The target is a protein N-acetyltransferase of the RimJ/RimL family, from Bacteroidota. The site is a hydrophobic pocket between helices and strands, bordered by loops rich in charged residues.

Target sequence: MKKIVETERLVLAEAEVKDYPFFRKLLNSPNWIQFIGDRGVKTNQQAKDYIKSNLIASYKNNGYGLYKMCLKSSLEPIGICGLVKRDYLDDPDIGFAILPEQEGKGYTHEASLSILAYGKEKLKLPRILAITTDENIGSQKLIRKIGLLENGTIKPKTDKEEYLLFST

The binder is a nanobody, starting from this sequence: QVQLQESGGGLVQAGGSLRLSCAASGSISSFNAMDWDRQAPGKQRELVATISSSGSTDYADSVKGRFTISRDNAKNTVYLQMNSLKPEDTAVYYCNAVNYSPGFGDIRYWGQGTQVTVSS

Structure prediction before any mutation:
């Protein structure tokens, strides 16, 4: 396990292919389906392919990515938090998701603050962004709570949706 | 779930043309976009061209006016027409399908790549 940061209650680490049962569960959770949509990660093999193509590849190519968020006490994965490189943004954006049974305990807030510090201090990023939809009130609240400010909207040229944009 | 297979690569002289194809095992209309990326030896992978499900396109500055991306939804195939090729275009070209995920990472499905070599 490659640990990236530790917090009071959490360890954030690079995902591994063996984590596929957790990622299969997360990508099919109610909040994921509601706000992200069904992305067709239904089988164990599809979850393994997701981890390789989207998580491990990002660590290799970009030097950062989405990390599994584990309870320090059990090392049980409960969510993801990290940085995302997008072709339509000039700086990385923070991303997060958590299993429904782990909501309301401040874990995502705690992880997000540690990722902001990691990005600024270790990765020397001059700016970190966040994007979300106007329907995702919970995400908007968390983004503001971790100190990001509204910075208009962004619409990828190849997308019909317009996203709310936030910046450090 | 979707499998992508590139074809059409090869060796071509500078100034020449190639047409790459990317055949998908399922519907390409369900993705936000279909992209072509390339990776030259010792360099990072870079986006070359993108086409949305509605047909909207965008290109890297280094290929604008020379490359054209297109799609055929009935054949589940994406094309990259490459004209006026330069030695700097030498790379492995990758087809990929993408769904955008605000607040998370975009989810991409990659082909295995096809080599393009442009001789001077």
């Amino acid at each position: 396990m490659k640990k990236i940061v530790e917090t009071e209650r959490l360890v954030l680490a690079e995902a591994e292919v063996k984590d596929y049962p957790f990622f299969r569960k997360l990508l099919n959770s109610p909040n994921w389906i509601q706000f992200i949509g069904d992305r067709g990660v239904k089988t164990n093999q599809q979850a393994k392919d997701y981890i390789k193509s989207n998580l491990i590849a990002s660590y290799k190519n970009n030097g950062y990515g989405l990390y599994k968020m584990c309870l320090k006490s059990s090392l049980e994965p409960i969510g993801i938090c990290g940085l995302v490189k997008r072709d339509y943004l000039d700086d990385p954006d923070i991303g997060f998701a958590i299993l429904p049974e782990q909501e309301g305990k401040g874990y995502t807030h705690e992880a997000s603050l540690s990722i902001l510090a990691y990005g600024k201090e270790k990765l020397k990023l001059p700016r970190i962004l966040a994007i979300t939809t106007d329907e995702n009130i919970g995400s908007q609240k968390l983004i503001r709570k971790i100190g990001l400010l509204e910075n208009g909207t962004i619409k990828p040229k190849t997308d019909k949706e317009e996203y709310l944009l936030f910046s450090t | 779930q979707v499998q992508l297979q590139e074809s059409g690569g090869g060796l071509v002289q500078a100034g020449g043309s190639l047409r790459l194809s990317c055949a998908a095992s399922g519907s390409i209309s369900s993705f936000n976009a279909m992209d072509w990326d390339r990776q030259a030896p010792g360099k990072q992978r870079e986006l070359v061209a993108t086409i949305s499900s509605s047909g909207s396109t965008d290109y890297a500055d280094s290929v604008k006016g020379r490359f054209t991306i297109s799609r055929d939804n009935a054949k589940n195939t994406v094309y990259l027409q490459m004209n006026s090729l330069k030695p700097e275009d030498t790379a492995v070209y990758y087809c990929n399908a993408v769904n955008y995920s605000p607040g998370f990472g975009d989810i991409r499905y990659w082909g295995q790549g096809t080599q393009v070599t442009v001789s001077s």

All structures here are predicted, and the binding outcomes are computed from them, not measured. Numbering is sequential along each chain and follows no antibody scheme.

The binder's CDR3 reaches target W32, I36, I80 and F96, while CDR2 lies against target K157 and T158. Each mutant is made from the template, the best design so far, and substitutions are always in the binder.

In S101K+G103P, the replaced serine has a backbone hydrogen bond to target R86, and the glycine pairs with the backbones of target F96 and I131. The change makes predicted binding weaker. No reliable pose emerges, but proline lacks an amide hydrogen and may disrupt that pairing.

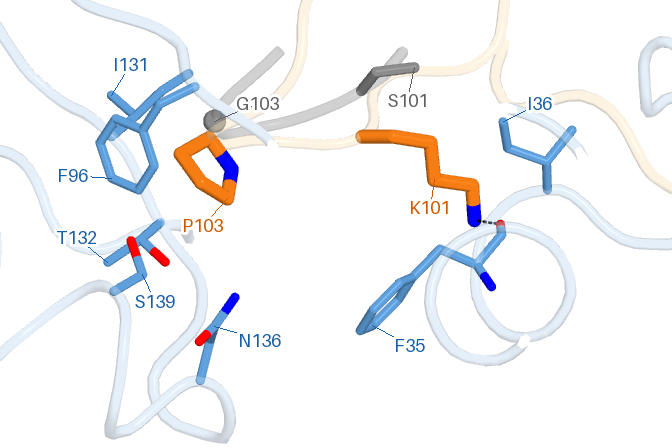
S101K+G103P near target I36, F96 and I131, with old side chains gray, new ones orange and target residues blue. Only one of the repeated predictions is pictured each time, with dashes for its possible hydrogen bonds; only those that persist from model to model count as bonds in the text.

Consider T50K+S56R+R108G. Binder T50 rests on target T158, which S56 grazes, while R108 has a backbone hydrogen bond to target N54 and a salt bridge to D87. Predicted affinity is lowered. The new contacts are uncertain, though losing the salt bridge is a plausible cost.

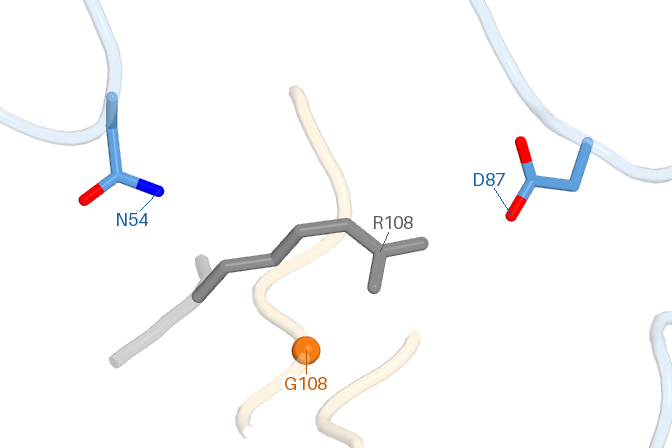
R108G beside target N54 and D87.

S56K+S101R replaces the serines next to target T158 and R86. The likely effect is that binding gets weaker. The mutant cannot be placed with confidence; arginine at 101 may be too long, or be repelled by target R39 and R86.

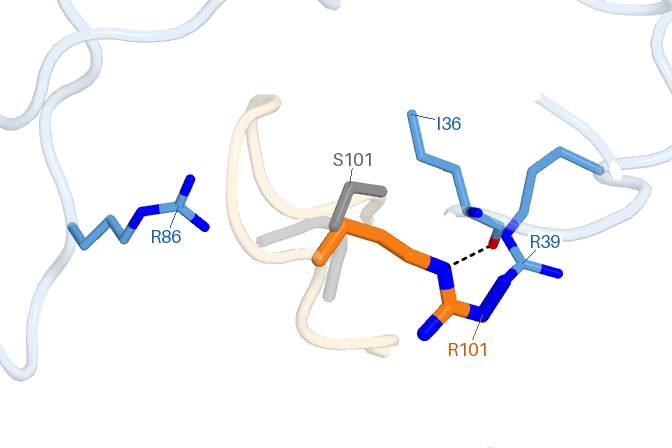
S101R with target I36, R39 and R86.

D106A+R108T alters the residues that form salt bridges with target R86 and D87, respectively. It seems to diminish predicted affinity. The geometry is unresolved, but neither neutral replacement can keep an ion pair, which may explain the decline.

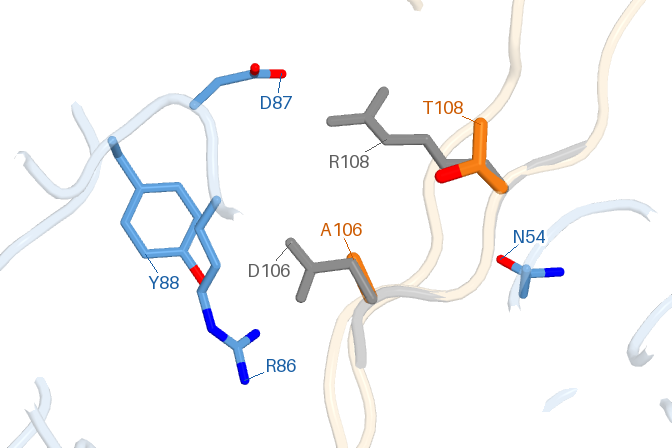
D106A+R108T laid onto the template's pose, near target N54, R86, D87 and Y88.

F104W+D106W replaces the phenylalanine nestled among target W32, I36, I80, F96 and A97, along with the aspartate paired with R86. This makes modelled binding weaker and leaves the pose in doubt. Tryptophan may overfill the pocket at 104, and it offers no charge at 106.

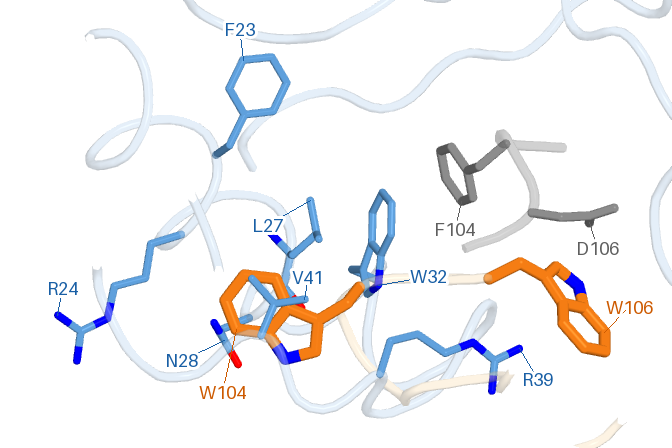
F104W+D106W laid onto the template's pose, near target L27, W32, R39 and V41.

Take S101Y+P102G, where the serine bonds to target R86 and the proline lies against target I131 and Y163. Relative to the template, computed affinity is lowered. With no dependable structure, one can only suggest that tyrosine crowds its neighbours while glycine loosens the loop.

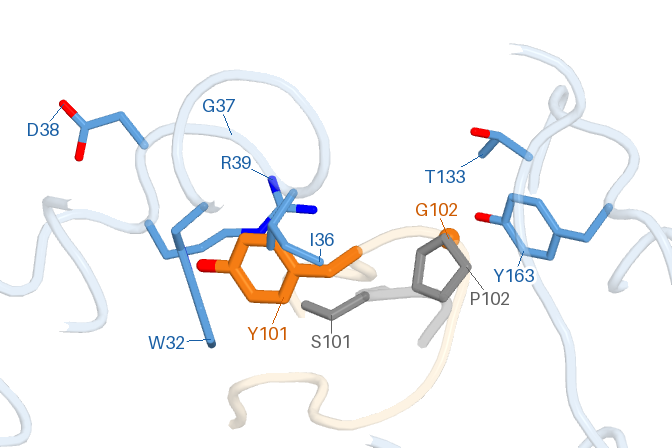
S101Y+P102G laid onto the template's pose, near target I36, R39 and Y163.

S101R+I107F changes the same serine and the isoleucine that leans on target R39 and Y50. The expected effect is weaker binding. The new arrangement is unclear, although a large cation at 101 is again a suspect.

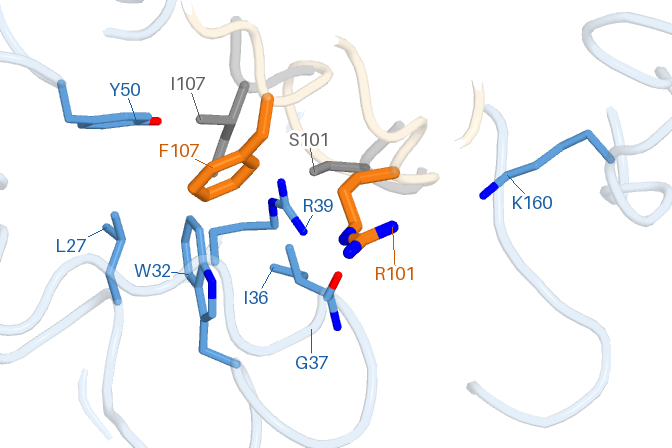
S101R+I107F among target W32, I36, R39 and Y50.

In N32Y+P102I, the CDR1 asparagine only brushes target T158 and D159, and the proline contacts target I131 and Y163. The pair appears to diminish modelled affinity. No trustworthy contacts explain this, but the rigid proline ring may help shape CDR3. The starting design remains the template.

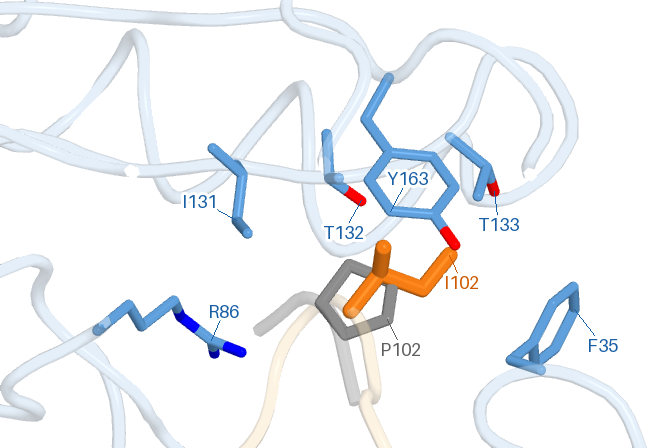
P102I near target F35, I131 and Y163.

Y100F+S101V+F104L changes the serine by target R86, the phenylalanine in the pocket, and a tyrosine that rests on target Y88 and P156 and hydrogen-bonds to R39 and T158. Together they make predicted binding far stronger, and this mutant becomes the template.

Binder F100 gives up the bond to target T158 but adds packing with K157, D159 and Y163. Binder V101 gains contact with target I36, while L104 keeps the other pocket contacts, and both retain their backbone bonds to target R86. Target K157 also trades its salt bridge with binder D58 for one with D35. A closer nonpolar fit probably contributes, though no single substitution can take the credit.

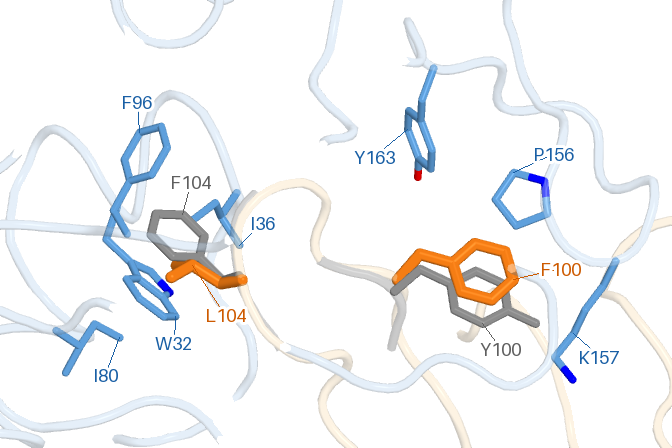
Y100F and F104L with target W32, I80, F96, P156, K157 and Y163.

Consider G105A+R108G. The glycine lightly contacts target L66, V84 and R86, and the arginine pairs with target D87 while lying near the like charge of K157. Predicted affinity is greatly lowered, and no pose is convincing. Loss of the ion pair may matter, but the alanine's share cannot be separated.

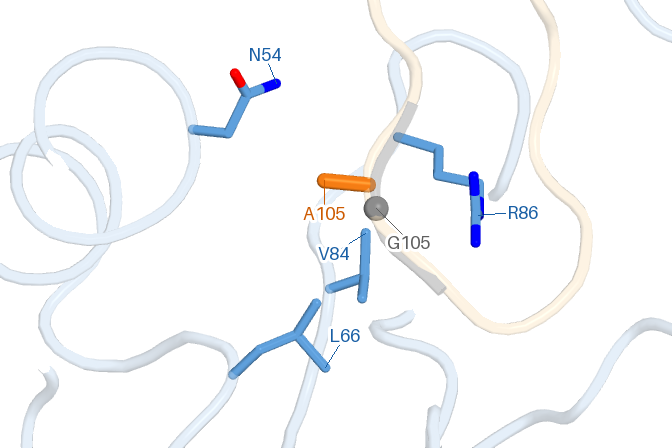
G105A near target N54, L66, V84 and R86.

G103S+R108S replaces the glycine paired with the backbones of target F96 and I131, and again the partner of target D87. The likely effect is that binding gets much weaker. The contacts are undetermined, yet removal of binder R108 is a recurring feature of poorer mutants.

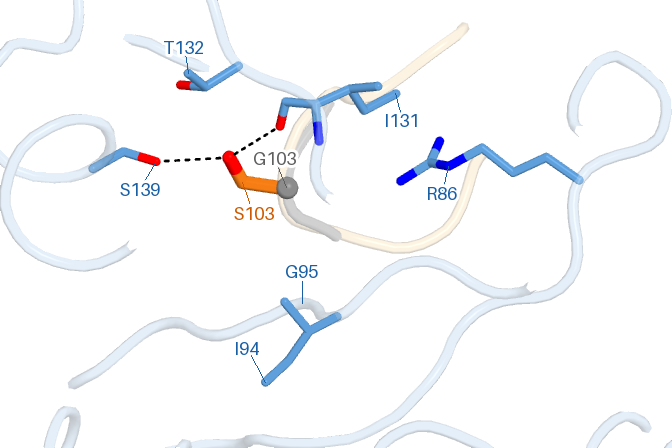
G103S near target I94, G95, I131 and S139.

In N32D+L104Q, the asparagine hydrogen-bonds to target E161 and the leucine sits against target W32, I80, F96 and A97. The change seems to diminish computed affinity sharply. Binder D32 gains a salt bridge with target K160, and Q104 bonds to the backbone of target F96, but packing with I80 and A97 is lost, as is the salt bridge to target K157. Burying a polar amide probably costs more than the new bonds repay.

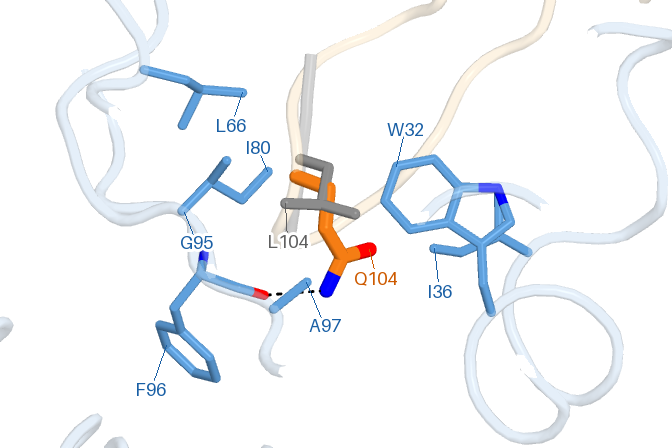
L104Q among target W32, I36, I80, F96 and A97.

V101A+L104I+Y109S alters the valine on target I36, the pocket leucine, and a tyrosine bonded to the backbone of target R39. It makes predicted binding weaker. Binder A101 no longer reaches I36, I104 meets target W32 and I36 but loses I80, F96 and A97, and S109 finds no lasting partner. Shorter or differently branched side chains apparently fill the site less well.

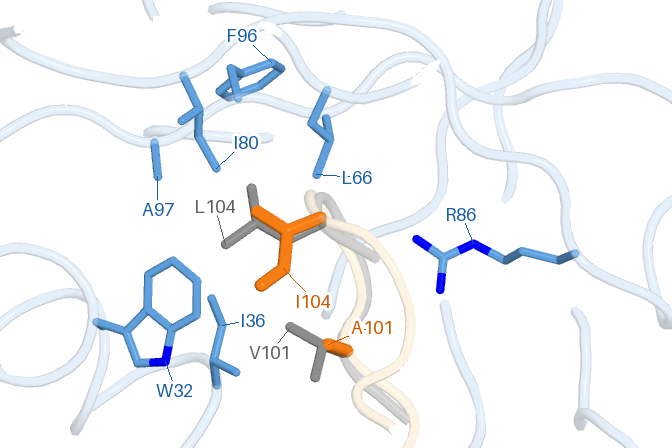
V101A and L104I with target W32, I36, I80, R86 and F96.

Take D35E+Y109R. The aspartate pairs with target K157 but lies near the like charge of D87, and the tyrosine bonds to target R39. Predicted affinity is raised, and both substitutions enter the template. Binder E35 only skims K157, while R109 bonds to the backbone of target G40. Elsewhere, binder N32 gains packing with target D159 and F100 a backbone bond to target Y163, as A33 and T50 lose their hold on K157. Relief of repulsion near D87 may help, but these mixed changes give no clear explanation.

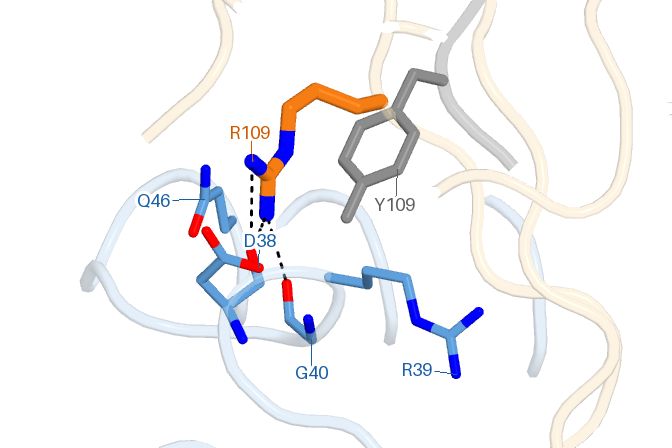
Y109R beside target D38, R39, G40 and Q46.

N32Y+T50I replaces an asparagine now hydrogen-bonded to target D159 and E161, and a threonine in slight contact with target K157. The expected effect is that binding gets far weaker. The pose is unreliable, but a bulky ring may suit this acidic loop less well than a small amide.

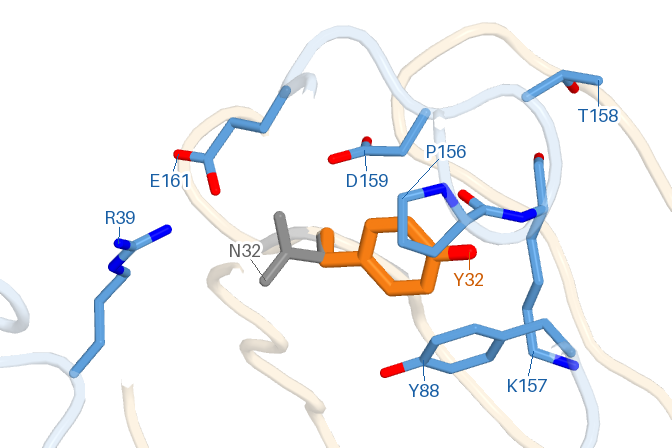
N32Y laid onto the template's pose, near target K157, T158, D159 and E161.

G103L+G105A replaces two glycines that make only glancing contacts in the current template, the first with target residues including W32, I80 and F96, the second with N54, V84 and R86. The pair seems to enhance predicted affinity and is kept. Binder L103 presses against target W32 and F96 and pairs with the F96 backbone, while A105 meets target N54. Leucine plausibly fills spare hydrophobic space and, unlike proline, keeps its amide hydrogen. That alanine is tolerated here points toward R108G as the liability in G105A+R108G, although the templates differ.

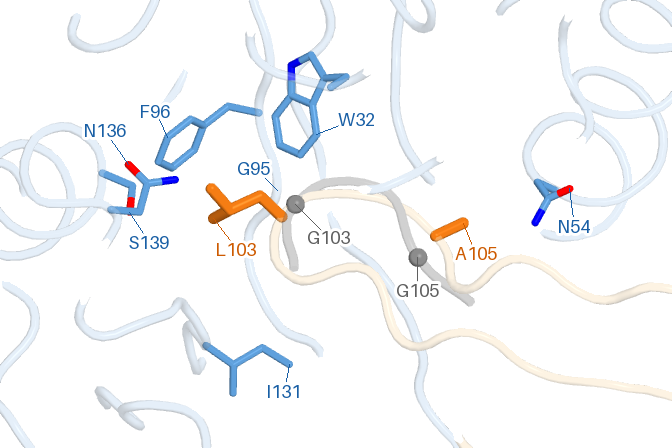
G103L+G105A with target W32, N54, F96 and I131.

The best design carries D35E+Y100F+S101V+G103L+F104L+G105A+Y109R and is predicted to bind far more strongly than the start, with a confidently modelled interface.

Final sequence: QVQLQESGGGLVQAGGSLRLSCAASGSISSFNAMEWDRQAPGKQRELVATISSSGSTDYADSVKGRFTISRDNAKNTVYLQMNSLKPEDTAVYYCNAVNFVPLLADIRRWGQGTQVTVSS

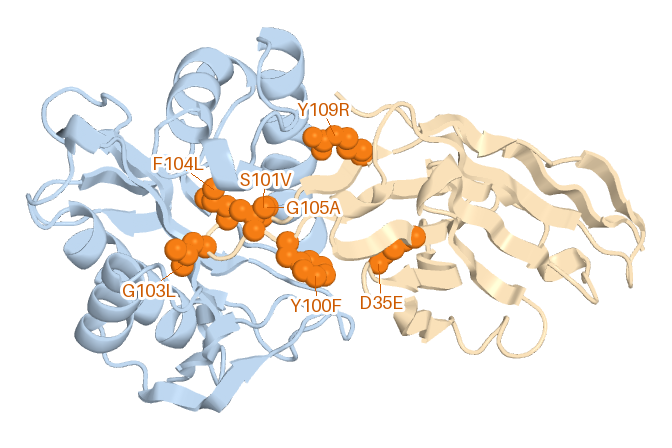
The whole final complex, with the target pale blue, the binder pale orange and side chains that differ from the start as orange spheres.

Because every mutant combines substitutions, preferences at single positions are inferences. The predictions favor a CDR3 with a closely fitting nonpolar core: phenylalanine at 100 against target Y88, P156 and Y163, valine at 101 against I36, proline at 102 against I131, leucines at 103 and 104 in the pocket around W32, and alanine at 105 by N54. Backbone hydrogen bonds to target R86 and F96 anchor this stretch. Around it they favor complementary polar groups, with binder D106 and R108 pairing with target R86 and D87, and binder N32 bonding to target D159. They disfavor large or cationic residues at 101, replacement of the proline at 102, polar, oversized or β-branched residues at 104, tyrosine at 32, and loss of either CDR3 salt bridge.